# Swapping side chains on a nanobody against PrtN

The target was the pyocin activator protein PrtN from Xanthomonadaceae, possibly a single domain of it, and the binder was a 124-residue nanobody.

Target: MAAWVQRIPAMADQMPASPLLAAEHALVQRYGELMDSAALTEFFKFPHERALGRAASKDDFPVPVFRLAGRNGWFARTRDVAAWLTQLAPPSP

Starting nanobody: QVQLQESGGGLVQAGGSLRLSCAASGRTDSTVNMGWFRQAPGKEREFVAAVNELLDKTYYADSVKGRFTISRDNAKNTVFLQMNSLKPEDTAVYYCAGAKPLIFSRDPEDYEYWGKGTQVTVSS

This is the structural model for those sequences.
Amino acid sequence: MAAWVQRIPAMADQMPASPLLAAEHALVQRYGELMDSAALTEFFKFPHERALGRAASKDDFPVPVFRLAGRNGWFARTRDVAAWLTQLAPPSP
Amino acid sequence: QVQLQESGGGLVQAGGSLRLSCAASGRTDSTVNMGWFRQAPGKEREFVAAVNELLDKTYYADSVKGRFTISRDNAKNTVFLQMNSLKPEDTAVYYCAGAKPLIFSRDPEDYEYWGKGTQVTVSS
Repeated sequence: MAAWVQRIPAMADQMPASPLLAAEHALVQRYGELMDSAALTEFFKFPHERALGRAASKDDFPVPVFRLAGRNGWFARTRDVAAWLTQLAPPSP
Repeated sequence: QVQLQESGGGLVQAGGSLRLSCAASGRTDSTVNMGWFRQAPGKEREFVAAVNELLDKTYYADSVKGRFTISRDNAKNTVFLQMNSLKPEDTAVYYCAGAKPLIFSRDPEDYEYWGKGTQVTVSS
């Protein structure tokens, strides 16, 4: 009898949903797993990509950004943007 | 369009204190970063302090840490700069500034909205 106990899905039941996992899931649905300059401009609310590019070139940009060979502009992993989101203050009750 | 208006500047002796206020009006829900910059005669505009509303974080230039405190009221329409232990080197026009991007910046080029400035003069 115990050998057939219904297996709880490992990802849903063995790890509580974290704020990071939830934020990453939401952002991946909109932007995919990699955000390019246009996505970063939209998400961070820069007025245009040049403003994003100026911010991204500085040492103190709060999300890791990088270049890809053969591509123009800045990129970030969506997971890293999600980690930045988890720093937001919780809403007041 | 956001309009910013500073107040509270003036003349103060070294070691004294001043509190600057910045009243914001218009589409104030679009400015996540609010801060203060200053410009002394013959110098470039430099960062003083900022607050990021989304992160509830404050940022300071090294030259003012421990002496200046930035804060905002709960309505998010007014930002204050409490300036203590003032030095003659703090003499400048102080500008309130606002930025739409969600990310904090120390660079004045990243701020879209500016007040007209208020003079702070610290005498020896």

The site combined helical target residues, including F44, R54, W84 and L88, with loop residues such as K45, F46, F61 and P62. The nanobody's CDR3 laid P101, L102 and I103 against the aromatic part of this surface, while its D107, E109 and D110 formed salt bridges with the target's R54 or K58. In CDR2, L54 and L55 rested against the target's L88.

Numbering runs sequentially along each chain and follows no antibody scheme. All structures and effects on binding here were computed, and none was measured. Each design was made from, and compared with, the best one so far, called the parent.

## E112->W

The first swap put tryptophan in place of the nanobody's E112, a CDR3 residue that only grazed the target's P47. Predicted affinity fell, and the parent stayed. The variant had no reliable docked position, so contacts could not explain the loss.

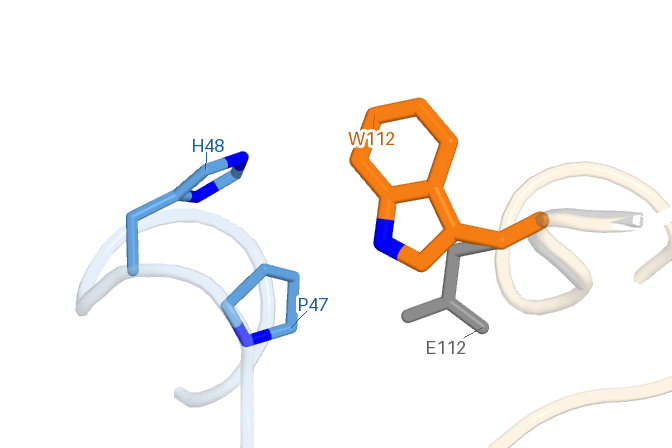
E112->W overlaid on the parent's pose near target P47 and H48, with the old side chain in gray, the new one in orange and target residues in blue. The close-ups each come from a single predicted structure, whose polar contacts are dashed; the discussion ignores those that don't recur across predictions.

## L102->R

The nanobody's L102, changed here to arginine, packed against the target's F44, K45 and W84 and made a backbone hydrogen bond with F44. The swap was expected to hurt and was dropped. No convincing pose emerged, probably because a positive charge is a poor match for aromatic rings with a lysine beside them.

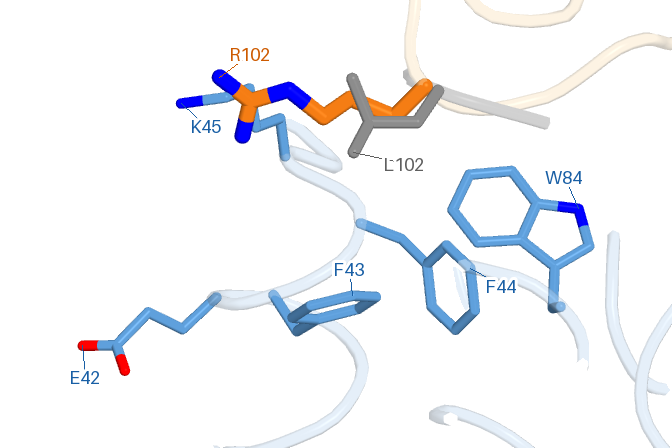
L102->R overlaid on the parent's pose among target F43, F44, K45 and W84.

## L55->S

In CDR2, L55 lay against the target's Q87 and L88, and this design shrank it to serine. Predicted binding was improved, making this the new parent.

S55 only brushed L88. Over in CDR3, P101 gained packing with the target's K45, while D110 lost its salt bridge to K58. The smaller residue may have let the nanobody settle differently, though the contacts offer no clear explanation.

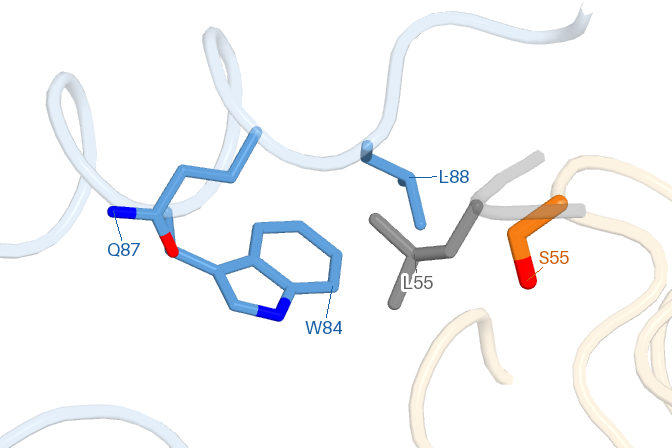
L55->S beside target W84, Q87 and L88.

## L102->F and E109->W

Two CDR3 positions became aromatic together. L102 sat against the target's F44, K45 and W84, whereas E109 made only slight contact with R54 in this parent. Predicted affinity fell steeply, and the pair was discarded. The complex could not be placed with confidence, and this design alone could not tell which swap was responsible.

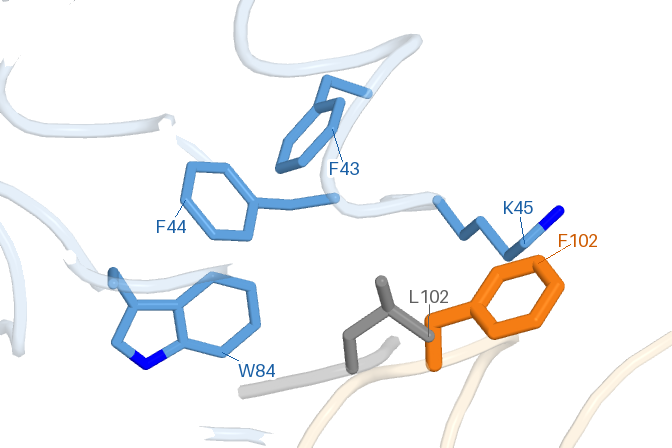
L102->F overlaid on the parent's pose near target F43, F44, K45 and W84.

## I103->Y

The nanobody's I103 nestled among the target's F44, F46, F61 and P62. Replacing it with tyrosine was predicted to destabilize the complex severely, so isoleucine stayed. No dependable pose was found. A likely reason is that this hydrophobic cluster fits a compact, branched side chain and cannot accommodate a long ring with a polar tip.

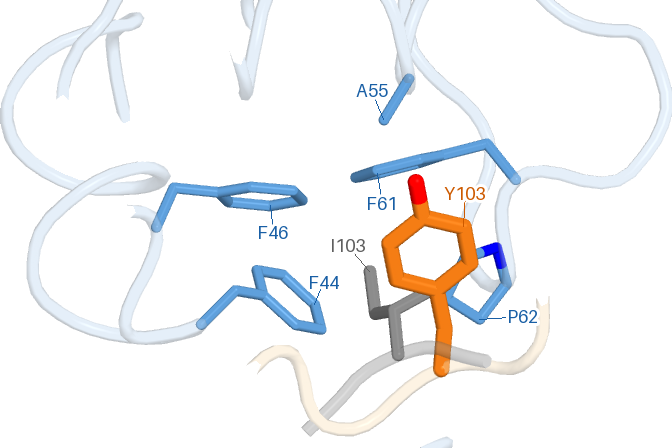
I103->Y with target F44, F46, F61 and P62.

## S55->G and D56->S

This design trimmed neighboring CDR2 residues that lightly touched the target, S55 at L88 and D56 at P91. Predicted binding was greatly reduced, and neither swap was kept. The docking became uncertain. Such slight contacts hardly account for that, but glycine allows extra backbone freedom and may have loosened the loop.

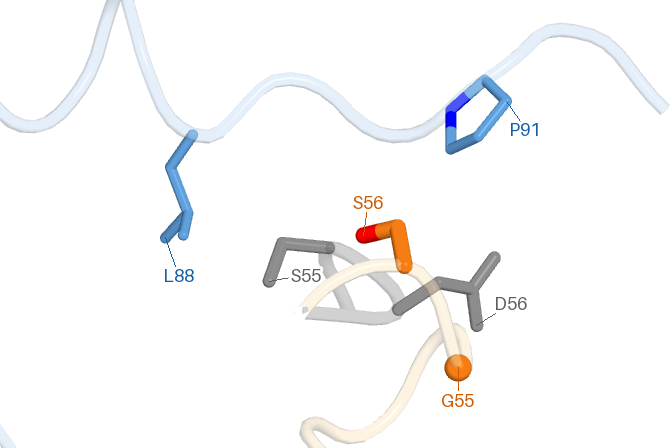
S55->G and D56->S overlaid on the parent's pose near target L88 and P91.

## K100->Y

K100 in CDR3 just reached the target's K45, and tyrosine took its place. The swap was predicted to be very harmful and was set aside. Without a trustworthy pose the cause was unclear, although K100 may help shape the loop that follows it.

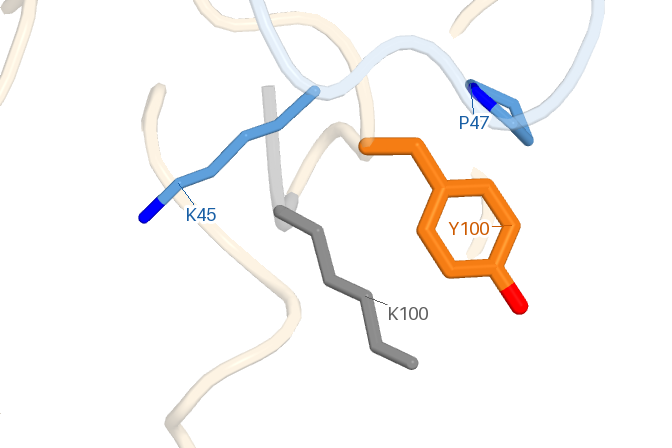
K100->Y near target K45 and P47.

## L102->R with S55 in place

Arginine was tried at 102 again, now in the parent carrying S55. The leucine still packed against the target's F44, K45 and W84 and shared a backbone hydrogen bond with F44. Predicted affinity dropped sharply, leaving the parent as it was. Again there was no settled pose, which supports the idea that this patch resists a positive charge.

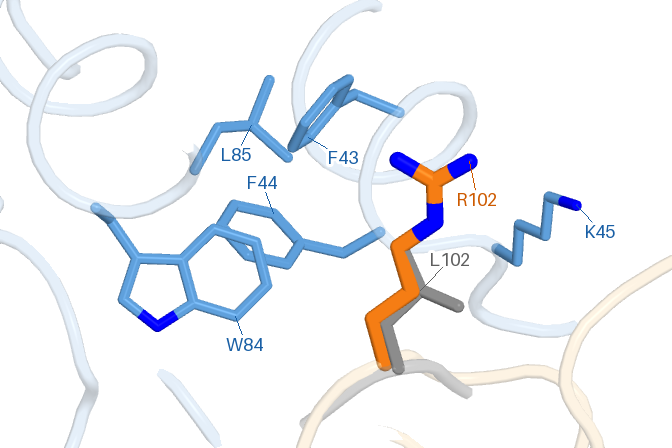
L102->R among target F43, F44, K45, W84 and L85.

## D107->F and D110->Y

Aromatic rings replaced two CDR3 aspartates: D107, which skimmed the target's R54, and D110, which formed a salt bridge with it. The pair was expected to hurt badly and was not carried forward. The variant lacked a credible binding position. Removing negative charge beside R54 plausibly contributed, as could the added bulk, but the two swaps could not be separated.

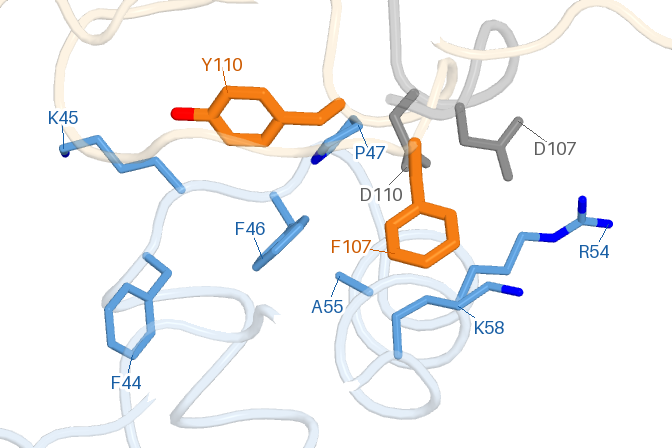
D107->F and D110->Y near target F46, P47, R54, A55 and K58.

## D56->S

Here the serine swap was made alone at CDR2's D56, which had only glancing contact with the target's P91. Predicted binding was essentially unchanged, and the parent was retained. S56 made no lasting contact with the target. The earlier CDR2 loss therefore probably came from S55->G, either alone or in combination.

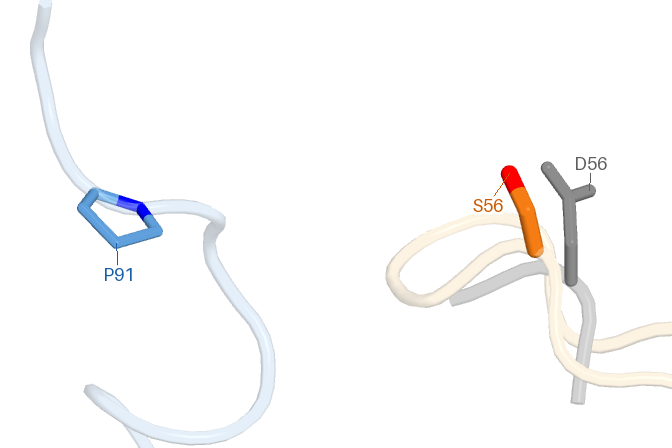
D56->S near target P91.

## P101->A and L102->F

These swaps sat side by side in CDR3. P101 packed against the target's K45 and F46, while L102 contacted F44, K45 and W84. Predicted affinity rose, and the design became the parent.

The pose shifted. A101 stayed against F46 and formed a backbone hydrogen bond with K45, while F102 kept the leucine's packing partners and its hydrogen bond to F44. Elsewhere, D107 gained a salt bridge with the target's R54, and I103 lost contact with F61.

Alanine has the backbone NH that proline lacks, and phenylalanine suits aromatic neighbors, so either swap could have helped. Neither was tested alone. Since F102 was accommodated here, E109->W became the likelier culprit in the earlier pair, unless the ring depends on A101.

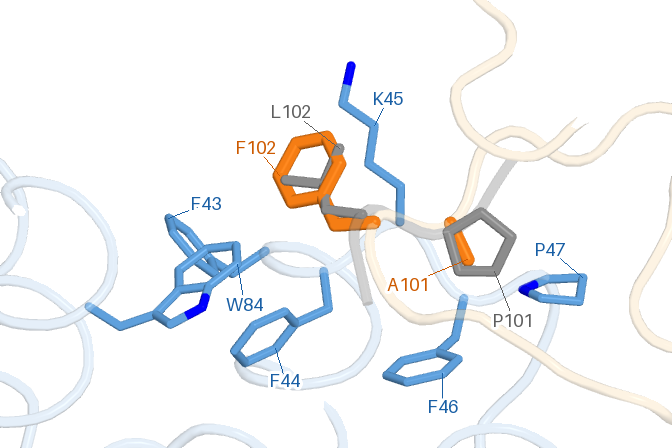
P101->A and L102->F with target F43, F44, K45, F46 and W84.

## D107->E

The nanobody's D107 now both packed against the target's R54 and formed a salt bridge with it. Lengthening it to glutamate was predicted to stabilize the complex, and the swap was carried forward.

E107 still packed against R54 but lost the salt bridge, so its contacts do not explain the gain. The longer side chain may simply sit more comfortably while keeping negative charge nearby.

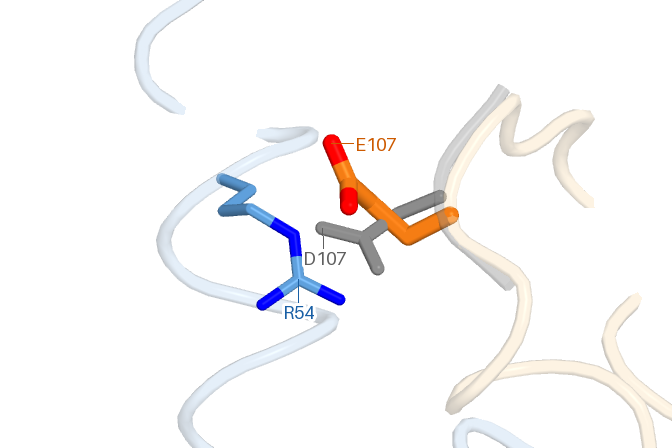
D107->E beside target R54.

## Y111->W

Y111 in CDR3, which had no persistent contact with the target, was enlarged to tryptophan. This was predicted to be harmless but no real help, so the parent stayed. W111 did not engage the target either, which probably explains the indifference.

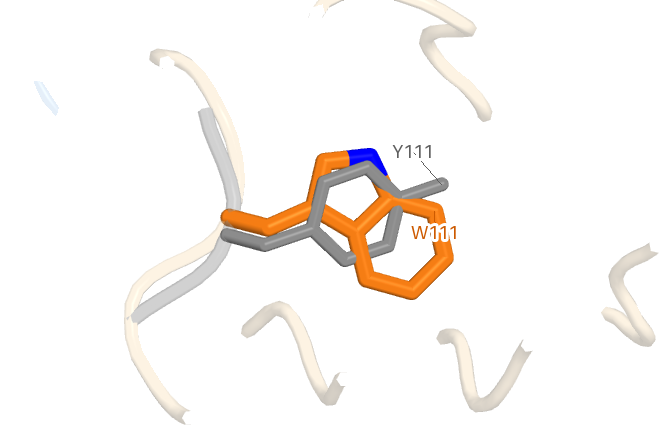
Y111->W, with no target residue close enough to be drawn.

## E109->P

In this parent, the nanobody's E109 formed salt bridges with the target's R50 and R54. With proline in its place, predicted binding was reduced, and the glutamate was kept. P109 merely brushed the target's P47. Losing the charge pairing is the likely cause, and proline may also have constrained the loop.

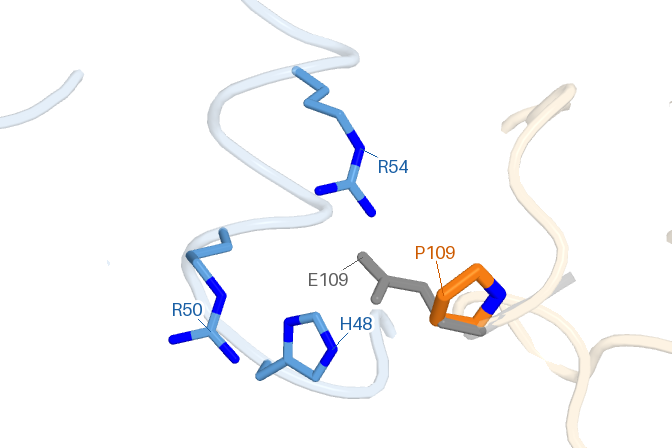
E109->P near target H48, R50 and R54.

## D110->L

Next door, the nanobody's D110 paired with the target's R54, and leucine replaced it with a nonpolar side chain of similar size. Predicted affinity fell, so the swap was dropped.

L110 packed against the target's F46. The nanobody's I103 also gained contact with F61 and W84, and its S105 with A55. All that added packing apparently did not make up for the lost salt bridge.

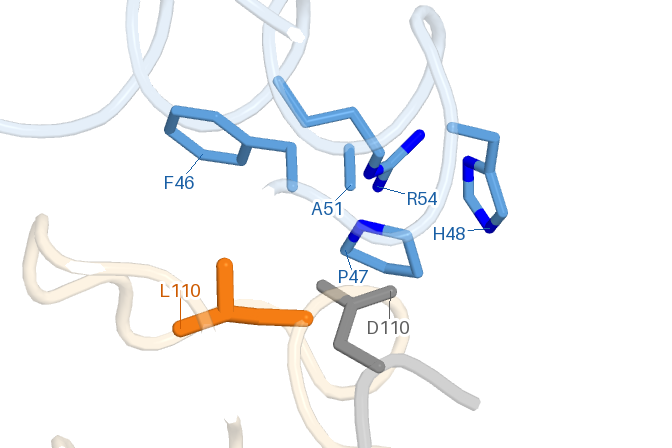
D110->L near target F46, P47, A51 and R54.

## F102->Q

The nanobody's F102, here changed to glutamine, packed against the target's F43, F44, K45 and W84 and made a backbone hydrogen bond with F44. The swap was predicted to be strongly destabilizing and was rejected.

Q102 kept the hydrogen bond and the contacts with F44 and W84, but lost F43 and K45. A polar amide probably covers this hydrophobic surface poorly and gives up favorable interactions with water to do so.

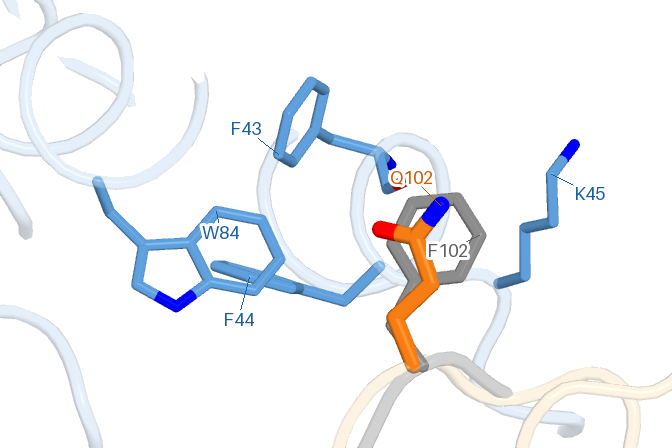
F102->Q among target F43, F44, K45 and W84.

## F102->H

Histidine offered a smaller, more polar ring in place of F102, against the same target residues F43, F44, K45 and W84. Predicted binding was much reduced, and phenylalanine stayed.

Like glutamine, H102 held the backbone bond and packed against F44 and W84 while losing F43 and K45. A ring alone seems insufficient, and hydrophobic character is probably what counts here.

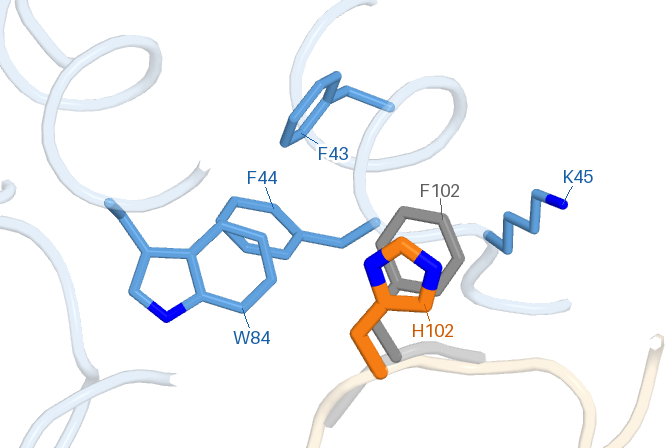
F102->H among target F43, F44, K45 and W84.

## What PrtN wants from a binder

The best design carried L55->S, P101->A, L102->F and D107->E. Its predicted binding was far better than that of the starting nanobody, with moderate confidence in the modelled interface.

Final nanobody: QVQLQESGGGLVQAGGSLRLSCAASGRTDSTVNMGWFRQAPGKEREFVAAVNELSDKTYYADSVKGRFTISRDNAKNTVFLQMNSLKPEDTAVYYCAGAKAFIFSREPEDYEYWGKGTQVTVSS

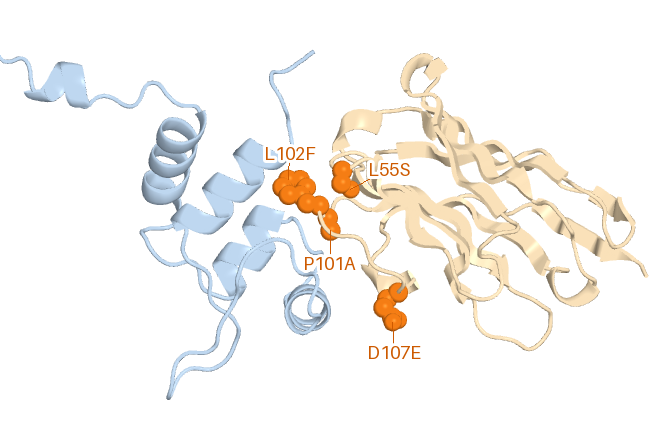
The whole final complex, with the target in pale blue, the binder in pale orange and side chains that differ from the start as orange spheres.

The predictions favor a hydrophobic CDR3 core, held by backbone hydrogen bonds from binder positions 101 and 102 to the target's K45 and F44. Alanine at 101 with phenylalanine at 102 did best, with the ring against the target's F43, F44, K45 and W84. Isoleucine at 103 covered the target's F44, F46 and P62.

Beside that core, the predictions favor acidic residues facing the target's R50 and R54: glutamate at 107 and 109, and aspartate at 110. In CDR2, L54 maintained contact with the target's L88, and serine was preferred to leucine at 55. Positions 56 and 111 tolerated the swaps tried.

The predictions argue against charged or polar side chains at 102, tyrosine at 100 or 103, tryptophan at 112 and probably glycine at 55. They also argue against giving up the acids at 109 and 110, even where a replacement adds packing.